The target is the CRISPR-associated endonuclease Cas2 from Frankiaceae.

Target sequence: MTEPDGRFLVSFDVSSDRRRRKVATALERHGPKVLRSVYDLDLSVGRLDRLAARLTGLVEPDDHIVIVPYCPRCRQ

Starting minibinder sequence: MPVSVFKSPDSFAKKVEKALKNGEKDGSFYAPAVVTMAVLLILESDEELKKKILKLYKKILKLDLNERLEEAKEEAKEFLENN

Structure prediction before any mutation:
């Protein structure tokens, strides 16, 4: 049995190429890239919380990551 | 706070609106925000929310803050043109 997944847009503005790669690597495990700096993730809220904690450990004060849940359109 | 986790797209929109009304100059939030807004305009199902987001998106496009925001605006525009 698995917990229900939600959909989350994760976007980032990270100034270091090294940190940017670490962020992208962490995100790509959970869903596809939509743009260079945006991933569309499919995971449970509990797993999202753990991911956010991991991302917090990866970034510096001049970086920014925005995570927004959304309700997707009927798949066309 | 470098990682912002929103409870809903409405709370995200309210944060953007508040930042714009307060005259926030920190492009580090607006850059990921503007690309997020572009993607929401395509993927989000709530049409009323998307109308609000569009108004805020257009306001961010008018900001002239730094190169990181300008790069994000171009990324957002490209996404909308292709979707």
């Amino acid at each position: 049995m698995t917990e229900p997944d939600g959909r989350f847009l994760v976007s980032f503005d990270v100034s270091s190429d090294r940190r940017r790669r670490k962020v992208a690597t962490a995100l790509e495990r959970h869903g596809p890239k939509v743009l260079r700096s945006v991933y569309d993730l499919d995971l449970s809220v509990g797993r999202l919380d753990r991911l956010a904690a991991r991302l917090t450990g990866l970034v510096e004060p001049d970086d920014h990551i925005v995570i927004v849940p959304y309700c997707p359109r009927c798949r066309q | 706070m470098p990682v912002s986790v929103f409870k809903s797209p409405d709370s995200f929109a309210k944060k953007v609106e508040k930042a714009l009304k307060n005259g926030e100059k920190d492009g580090s939030f607006y850059a990921p925000a503007v690309v997020t807004m572009a993607v929401l305009l395509i993927l989000e199902s709530d049409e009323e929310l998307k109308k609000k987001i569009l108004k805020l998106y257009k306001k961010i496009l008018k900001l002239d803050l730094n190169e990181r925001l300008e790069e994000a605006k171009e990324e957002a525009k490209e996404f909308l043109e292709n979707n």

All structures and effects on binding described here are computed predictions, not laboratory measurements.

## Trial 1

With the starting design as the reference, what does V3F+P32Y do to the binder?

Result: Computed binding goes down, and the pair is dropped. On the binder's strand, Phe3 keeps valine's contacts with target Leu55, Thr56 and Ile65 and adds Ala52 and Ile67. In its second helix, Tyr32 lies against target His64 and Val66, giving up proline's contacts with Ser11 through Asp13, including a backbone hydrogen bond. The larger rings may fit poorly, though neither is tested alone.

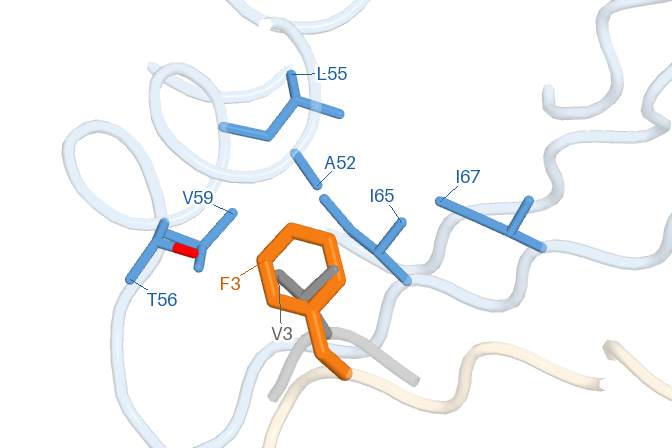
V3F near target Leu55, Thr56 and Ile65, with the old side chain in gray, the new one in orange and target residues in blue. Throughout, dashed lines are the polar contacts of just the one model drawn; only those that persist from model to model count as bonds in the text.

## Trial 2

How does P32S+R68M compare with the reference?

Result: Predicted binding is essentially unchanged, so the reference stays. Binder Ser32 retains the backbone hydrogen bond to target Ser11 but loses proline's packing. Binder Met68 still touches target Asp13, without arginine's salt bridge. A new hydrogen bond from binder Ser28 to that aspartate may offset the losses.

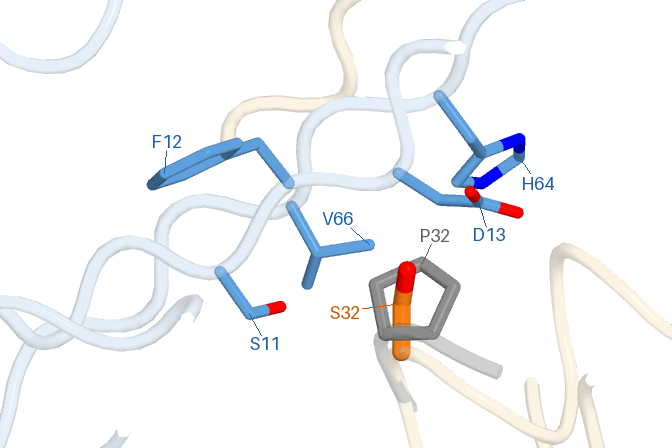
P32S beside target Ser11, Phe12, Asp13 and Val66.

## Trial 3

What follows from E78L+F79E in the binder's fourth helix?

Result: Computed binding holds about level, and neither replacement is kept. Binder position 78 has no lasting contact with the target either way. Binder Phe79 rests against target Val34 and Leu35, whereas Glu79 reaches only Leu35. The aromatic ring appears dispensable at this nonpolar patch.

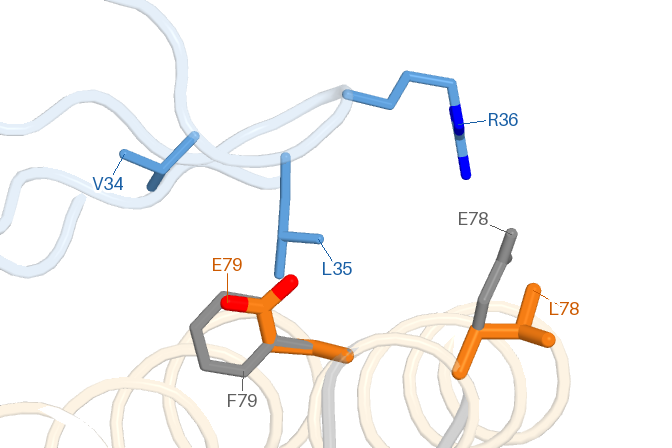
E78L+F79E with target Val34, Leu35 and Arg36.

## Trial 4

Does V5F+R68Q alter predicted binding?

Result: There is little predicted difference, and the reference stands. Binder Phe5 extends valine's contact with target Ile67 to Leu48 and Asp49. Binder Gln68 only grazes target Asp13, losing the salt bridge. A gain and a loss may cancel, or both may matter little.

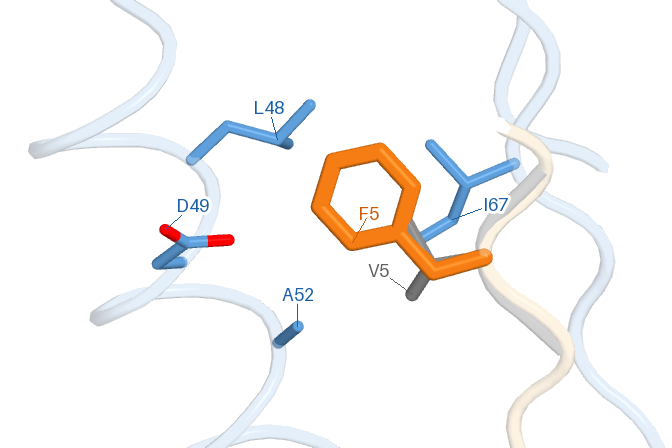
V5F near target Leu48, Asp49 and Ile67.

## Trial 5

What happens with F12K+L43V, in the binder's first and second helices?

Result: Predicted binding is greatly reduced, and the pair is discarded. In the reference, binder Phe12 covers target Val66 and Val68, and binder Leu43 meets target Tyr70. The variant cannot be placed reliably on the target, so its contacts are unknown. A charge facing the nonpolar valines is plausibly costly, as is a shorter side chain beside the tyrosine, but their effects cannot be separated.

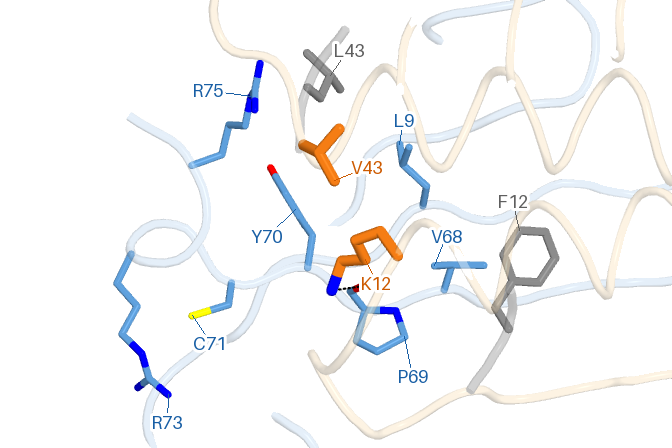
F12K+L43V with target Leu9, Val68 and Tyr70.

## Trial 6

How does the binder fare with V3I+F29Q?

Result: It is expected to bind about as well as the reference, which is retained. Binder Ile3 preserves valine's branched, nonpolar character and its contacts, adding target Val59. Binder Gln29 merely brushes target His64, where phenylalanine lay against both His64 and Val66. The ring at position 29 seems not to be essential.

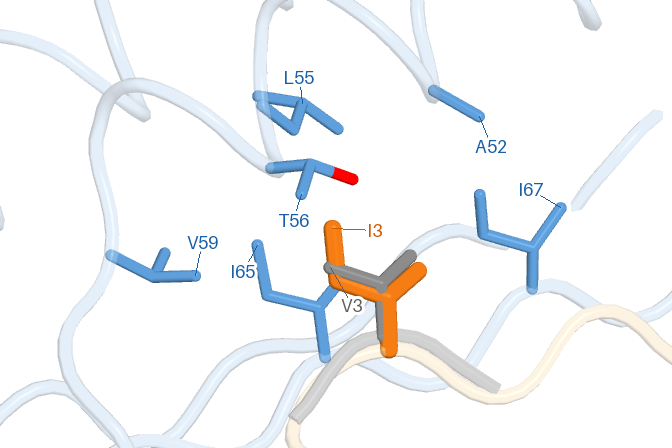
V3I among target Leu55, Thr56, Val59 and Ile65.

## Trial 7

What is the effect of S4E+L43M?

Result: Computed binding goes up, and this design becomes the reference. Binder Glu4 repeats serine's hydrogen bond to target His64 and its backbone pairing with Ile65 and Ile67. Binder Met43, like leucine, contacts target Tyr70 and bonds to the backbone of Arg73, while neighboring binder Glu44 gains packing against target Cys71. Flexible methionine might settle more comfortably, but such similar contacts neither explain the gain nor assign it to either replacement.

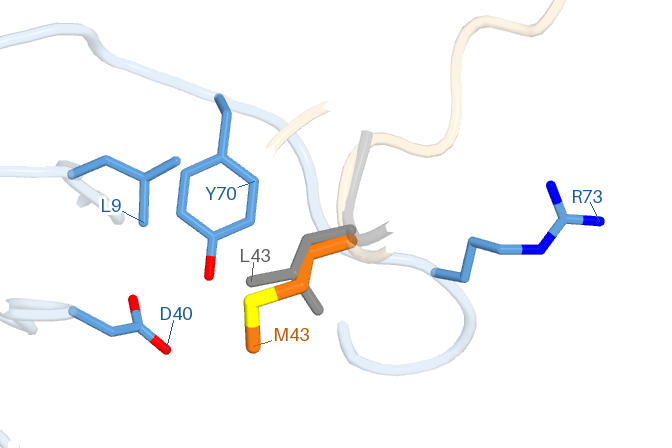
L43M near target Leu9, Asp40, Tyr70 and Arg73.

## Trial 8

With Glu4 and Met43 now in the binder, what does E47D+E75Y do?

Result: The variant is expected to be a much weaker binder and is set aside. Neither glutamate nor aspartate at binder position 47 engages the target consistently here. Binder Tyr75 still meets target Leu35 but loses glutamate's hydrogen bond to the backbone of Arg36, and binder Phe79 loses contact with target Val34. A carboxylate may suit this target loop better than a bulky ring, although aspartate could also unsettle the binder's third helix.

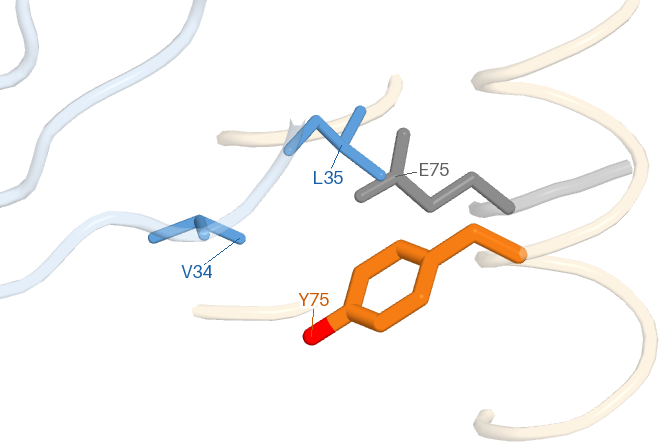
E75Y beside target Val34 and Leu35, with the old binder superimposed on the new pose.

## Trial 9

Where does V3Y+F29Y leave computed binding?

Result: It falls sharply, so the reference is kept. Binder Tyr3 touches target Ala52 and Ile65, losing valine's contacts with Leu55 and Thr56. Binder Tyr29 loses target Val66 and only skims His64, which also loses its hydrogen bond from binder Glu4. Since glutamine was tolerated at position 29, the likelier cause is a large, polar-tipped ring at position 3, where the target's helix and strand meet.

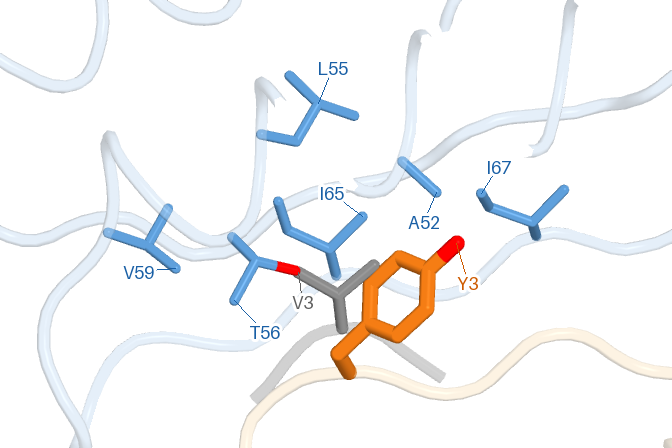
V3Y with target Ala52, Leu55, Thr56 and Ile65.

## Trial 10

What comes of F29N+E47I?

Result: Predicted binding stays much the same, and the pair is not adopted. Binder Asn29 trades phenylalanine's packing against target His64 and Val66 for a glancing contact with His64. Binder Ile47, like the glutamate before it, finds no regular partner. Both positions appear to contribute little.

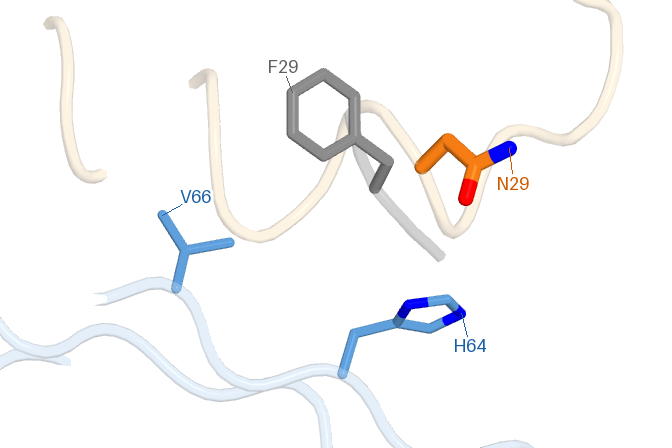
F29N beside target His64 and Val66.

## Trial 11

How does V5L+F6I, on the binder's strand, affect the prediction?

Result: Predicted binding is reduced, leaving the reference in place. Binder Leu5 keeps target Ile67 and also reaches Leu48. Binder Ile6 preserves the backbone pairing with target Ile67, but its packing moves from Val66 to Ile67 and Val68. Position 5 accepted a larger residue in trial 4, which suggests that the cost lies in taking the aromatic ring off target Val66.

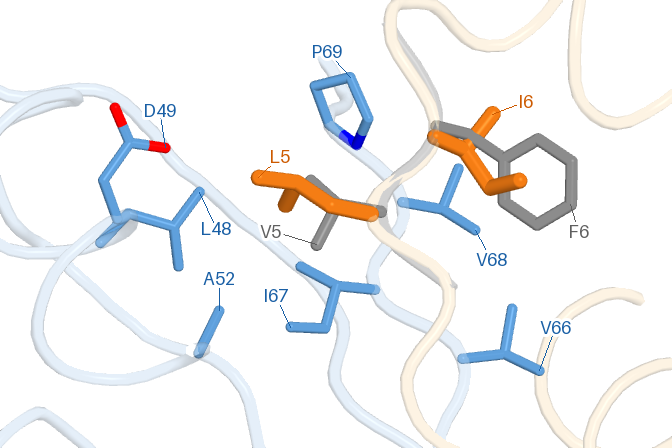
V5L+F6I with target Leu48, Val66, Ile67 and Val68.

## Trial 12

What happens when P9I+P32N replaces prolines in the binder's first and second helices?

Result: The variant is expected to be a stronger binder and becomes the reference. Binder Ile9 contacts target Tyr70, where proline met Pro69. Binder Asn32 stays against target Ser11 and Val66 while forming hydrogen bonds to Ser11 and to the backbones of Phe12 and His64. Nearby, binder Ser28 bonds to target Asp13, and binder Thr36 and Val39 gain contacts with target Leu9 and Leu35, respectively. Asparagine's compact amide both donates and accepts hydrogen bonds, which plausibly suits these backbone groups, though Ile9 may share the credit.

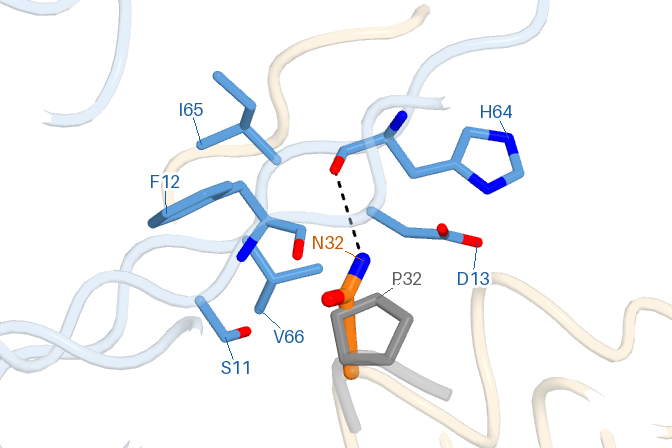
P32N among target Ser11, Phe12, His64 and Val66.

## Trial 13

With Ile9 and Asn32 also carried forward in the binder, what does P2S+E4K change?

Result: Computed binding hardly moves, and the reference remains. Binder Ser2 exchanges proline's contact with target Val59 for hydrogen bonds to the backbones of Glu60 and Pro61. Binder Lys4 keeps the backbone pairing with target Ile65 and Ile67. Tolerance of this charge reversal suggests that position 4 works mainly through its backbone.

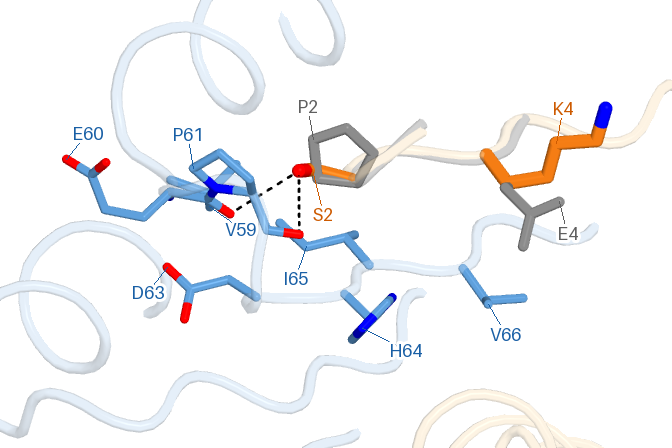
P2S+E4K near target Val59, Glu60, Pro61 and Ile65.

## Trial 14

How does F6Q+S45Q measure against the reference?

Result: Computed binding goes down, and both replacements are rejected. Binder Gln6 keeps its strand pairing but leaves target Val66 for Val68, much as isoleucine did. In a binder loop, Gln45 still touches target Pro72 and Arg73 but lacks serine's hydrogen bonds to the backbone of Cys71. Binder Asn32 also loses its bond to target His64. Lost nonpolar cover, lost hydrogen bonds or both could be responsible.

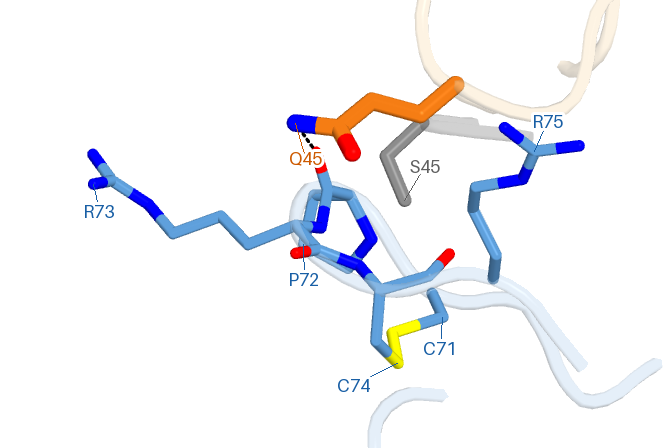
S45Q beside target Cys71, Pro72 and Arg73.

## Trial 15

What is predicted for I9Y+S45L?

Result: A far weaker binder is expected, so the reference stands. Binder Tyr9 meets target Val68 instead of Tyr70. Binder Leu45 touches target Tyr70, abandoning serine's hold on Cys71, Pro72 and Arg73. The whole binder sits differently, and its Asn32 loses packing and a backbone hydrogen bond with target Ser11. This again suggests that position 45 needs a small polar residue, although the added bulk at position 9 may also displace the binder.

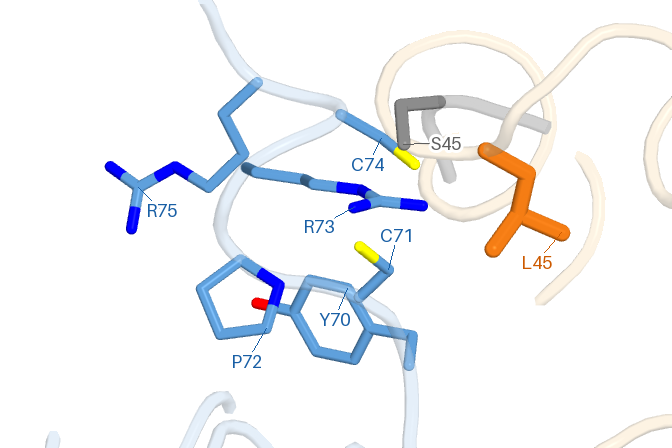
S45L with target Tyr70, Cys71, Pro72 and Arg73.

## Trial 16

Does V5Q+D26L move computed binding?

Result: Predicted binding is about unchanged, and the pair is not carried forward. Binder Gln5 keeps target Ile67, adds Leu48 and forms a hydrogen bond to Asp49. In a binder loop, Leu26 loses aspartate's faint contact with target His64. As in the earlier trials at position 5, extra contacts bring no evident benefit.

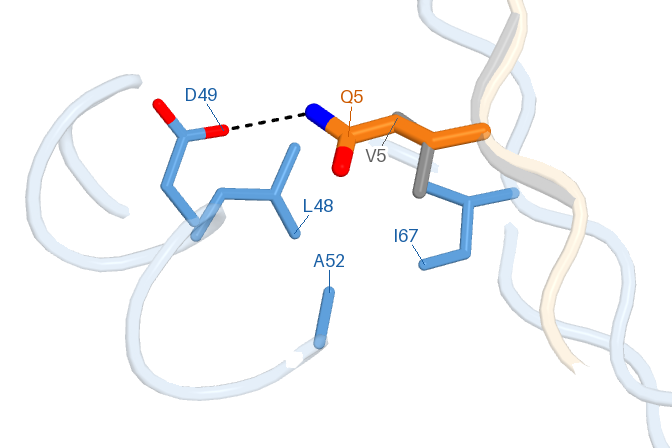
V5Q near target Leu48, Asp49 and Ile67.

## Trial 17

What does N32A+F79Y do?

Result: Predicted binding is reduced, and the variant is dropped. Binder Ala32 keeps none of asparagine's contacts with target Ser11, Phe12, His64 and Val66, and the binder settles in a different position. Binder Tyr79 retains target Leu35 but not Val34. Glutamate at position 79 lost the same contact without apparent cost, so the missing amide at position 32 is the more probable cause.

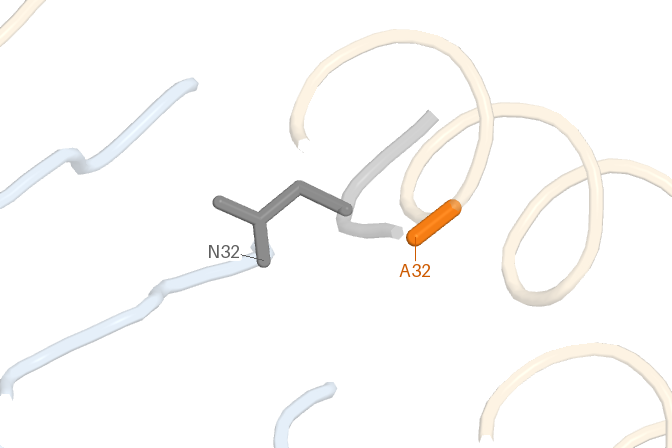
N32A, with the old binder superimposed on the new pose and no target residue near enough to be drawn.

## Trial 18

How does the design respond to V3I+N32S?

Result: Computed binding declines, and the reference is retained. Binder Ile3 again adds target Val59 to valine's contacts. Binder Ser32 touches only target Val66, with none of asparagine's hydrogen bonds. Isoleucine was tolerated in trial 6, so serine is probably too short to span this site. That fits trial 2, where the serine design only matched one with proline.

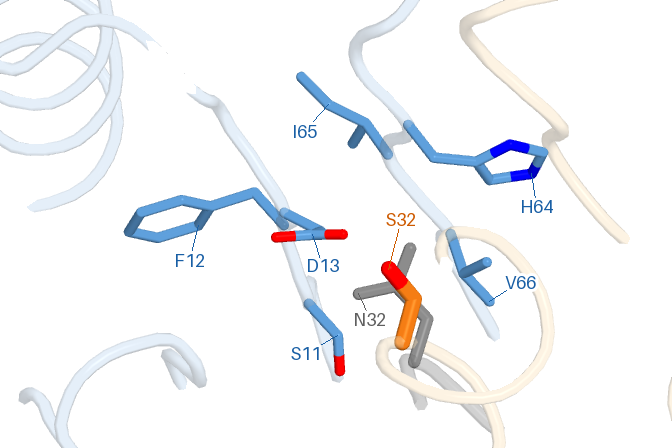
N32S with target Ser11, Phe12, His64 and Val66.

## Trial 19

What is the outcome of V3A+E44K?

Result: Computed binding drops steeply, and neither replacement is kept. Binder Ala3 touches target Ala52 and Ile65 and bonds through its backbone to Thr56, but loses valine's packing against Leu55 and Thr56. Binder Lys44 touches target Cys74 in place of glutamate's hydrogen bond to the backbone of Cys71. Alanine may underfill its site, and lysine may be unwelcome near target Arg73; this trial cannot tell the two apart.

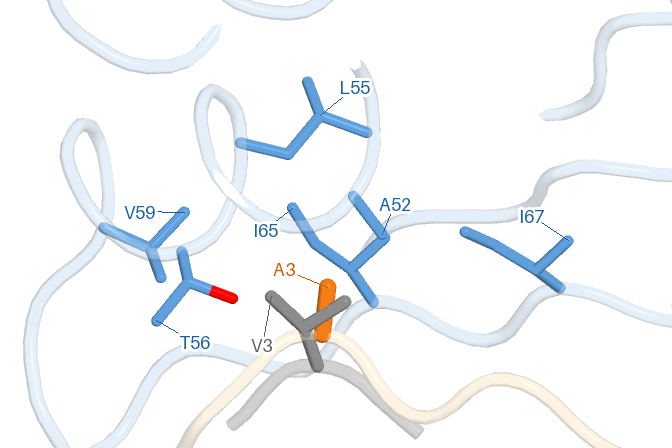
V3A among target Ala52, Leu55, Thr56 and Ile65.

## The final design

The best design overall is the reference from trial 12. It carries S4E+P9I+P32N+L43M and is expected to be a stronger binder than the starting design, with a confidently predicted interface.

Final sequence: MPVEVFKSIDSFAKKVEKALKNGEKDGSFYANAVVTMAVLLIMESDEELKKKILKLYKKILKLDLNERLEEAKEEAKEFLENN

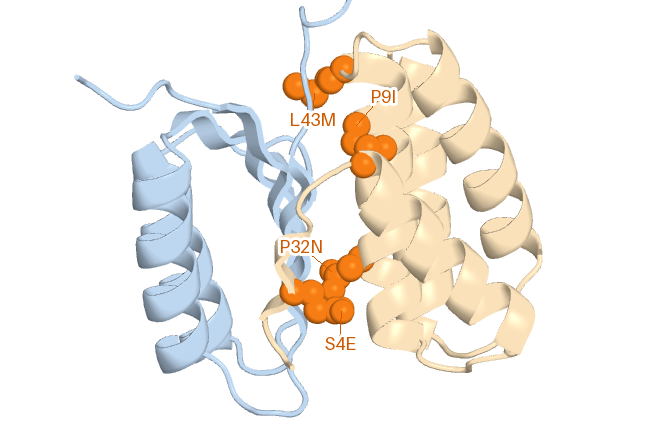
The whole final complex, with the target in pale blue, the binder in pale orange and the side chains that differ from the start as orange spheres.

## What this target wants from a binder

Replacements were always made in pairs, so preferences at single positions are inferences. The predictions favor a binder strand whose backbone, at positions 2, 4 and 6, pairs with target Ile65 and Ile67. They favor a medium, branched nonpolar residue, valine or isoleucine, at binder position 3, and phenylalanine at positions 6 and 12 over the patch formed by target Val66 and Val68.

In the binder's second helix, they favor Asn32 for hydrogen bonding around target Ser11, followed by a largely nonpolar face of Val35, Thr36, Val39, Leu40 and Met43. That face covers target Leu9, Val34, Leu35, Val38 and Tyr70, with binder Ile9 also meeting the tyrosine. Binder Glu44, Ser45 and Glu75 supply polar groups for the backbone of the target's loops at Cys71 and Arg36.

The predictions disfavor designs with an aromatic residue or alanine at binder position 3, no ring at 6, lysine at 12 or 44, a smaller residue or tyrosine in place of Asn32, a longer side chain at 45, or tyrosine at 75. Side chains at binder positions 2, 4, 5, 26, 29, 47, 68, 78 and 79 appear more forgiving, and added contacts there need not improve predicted binding.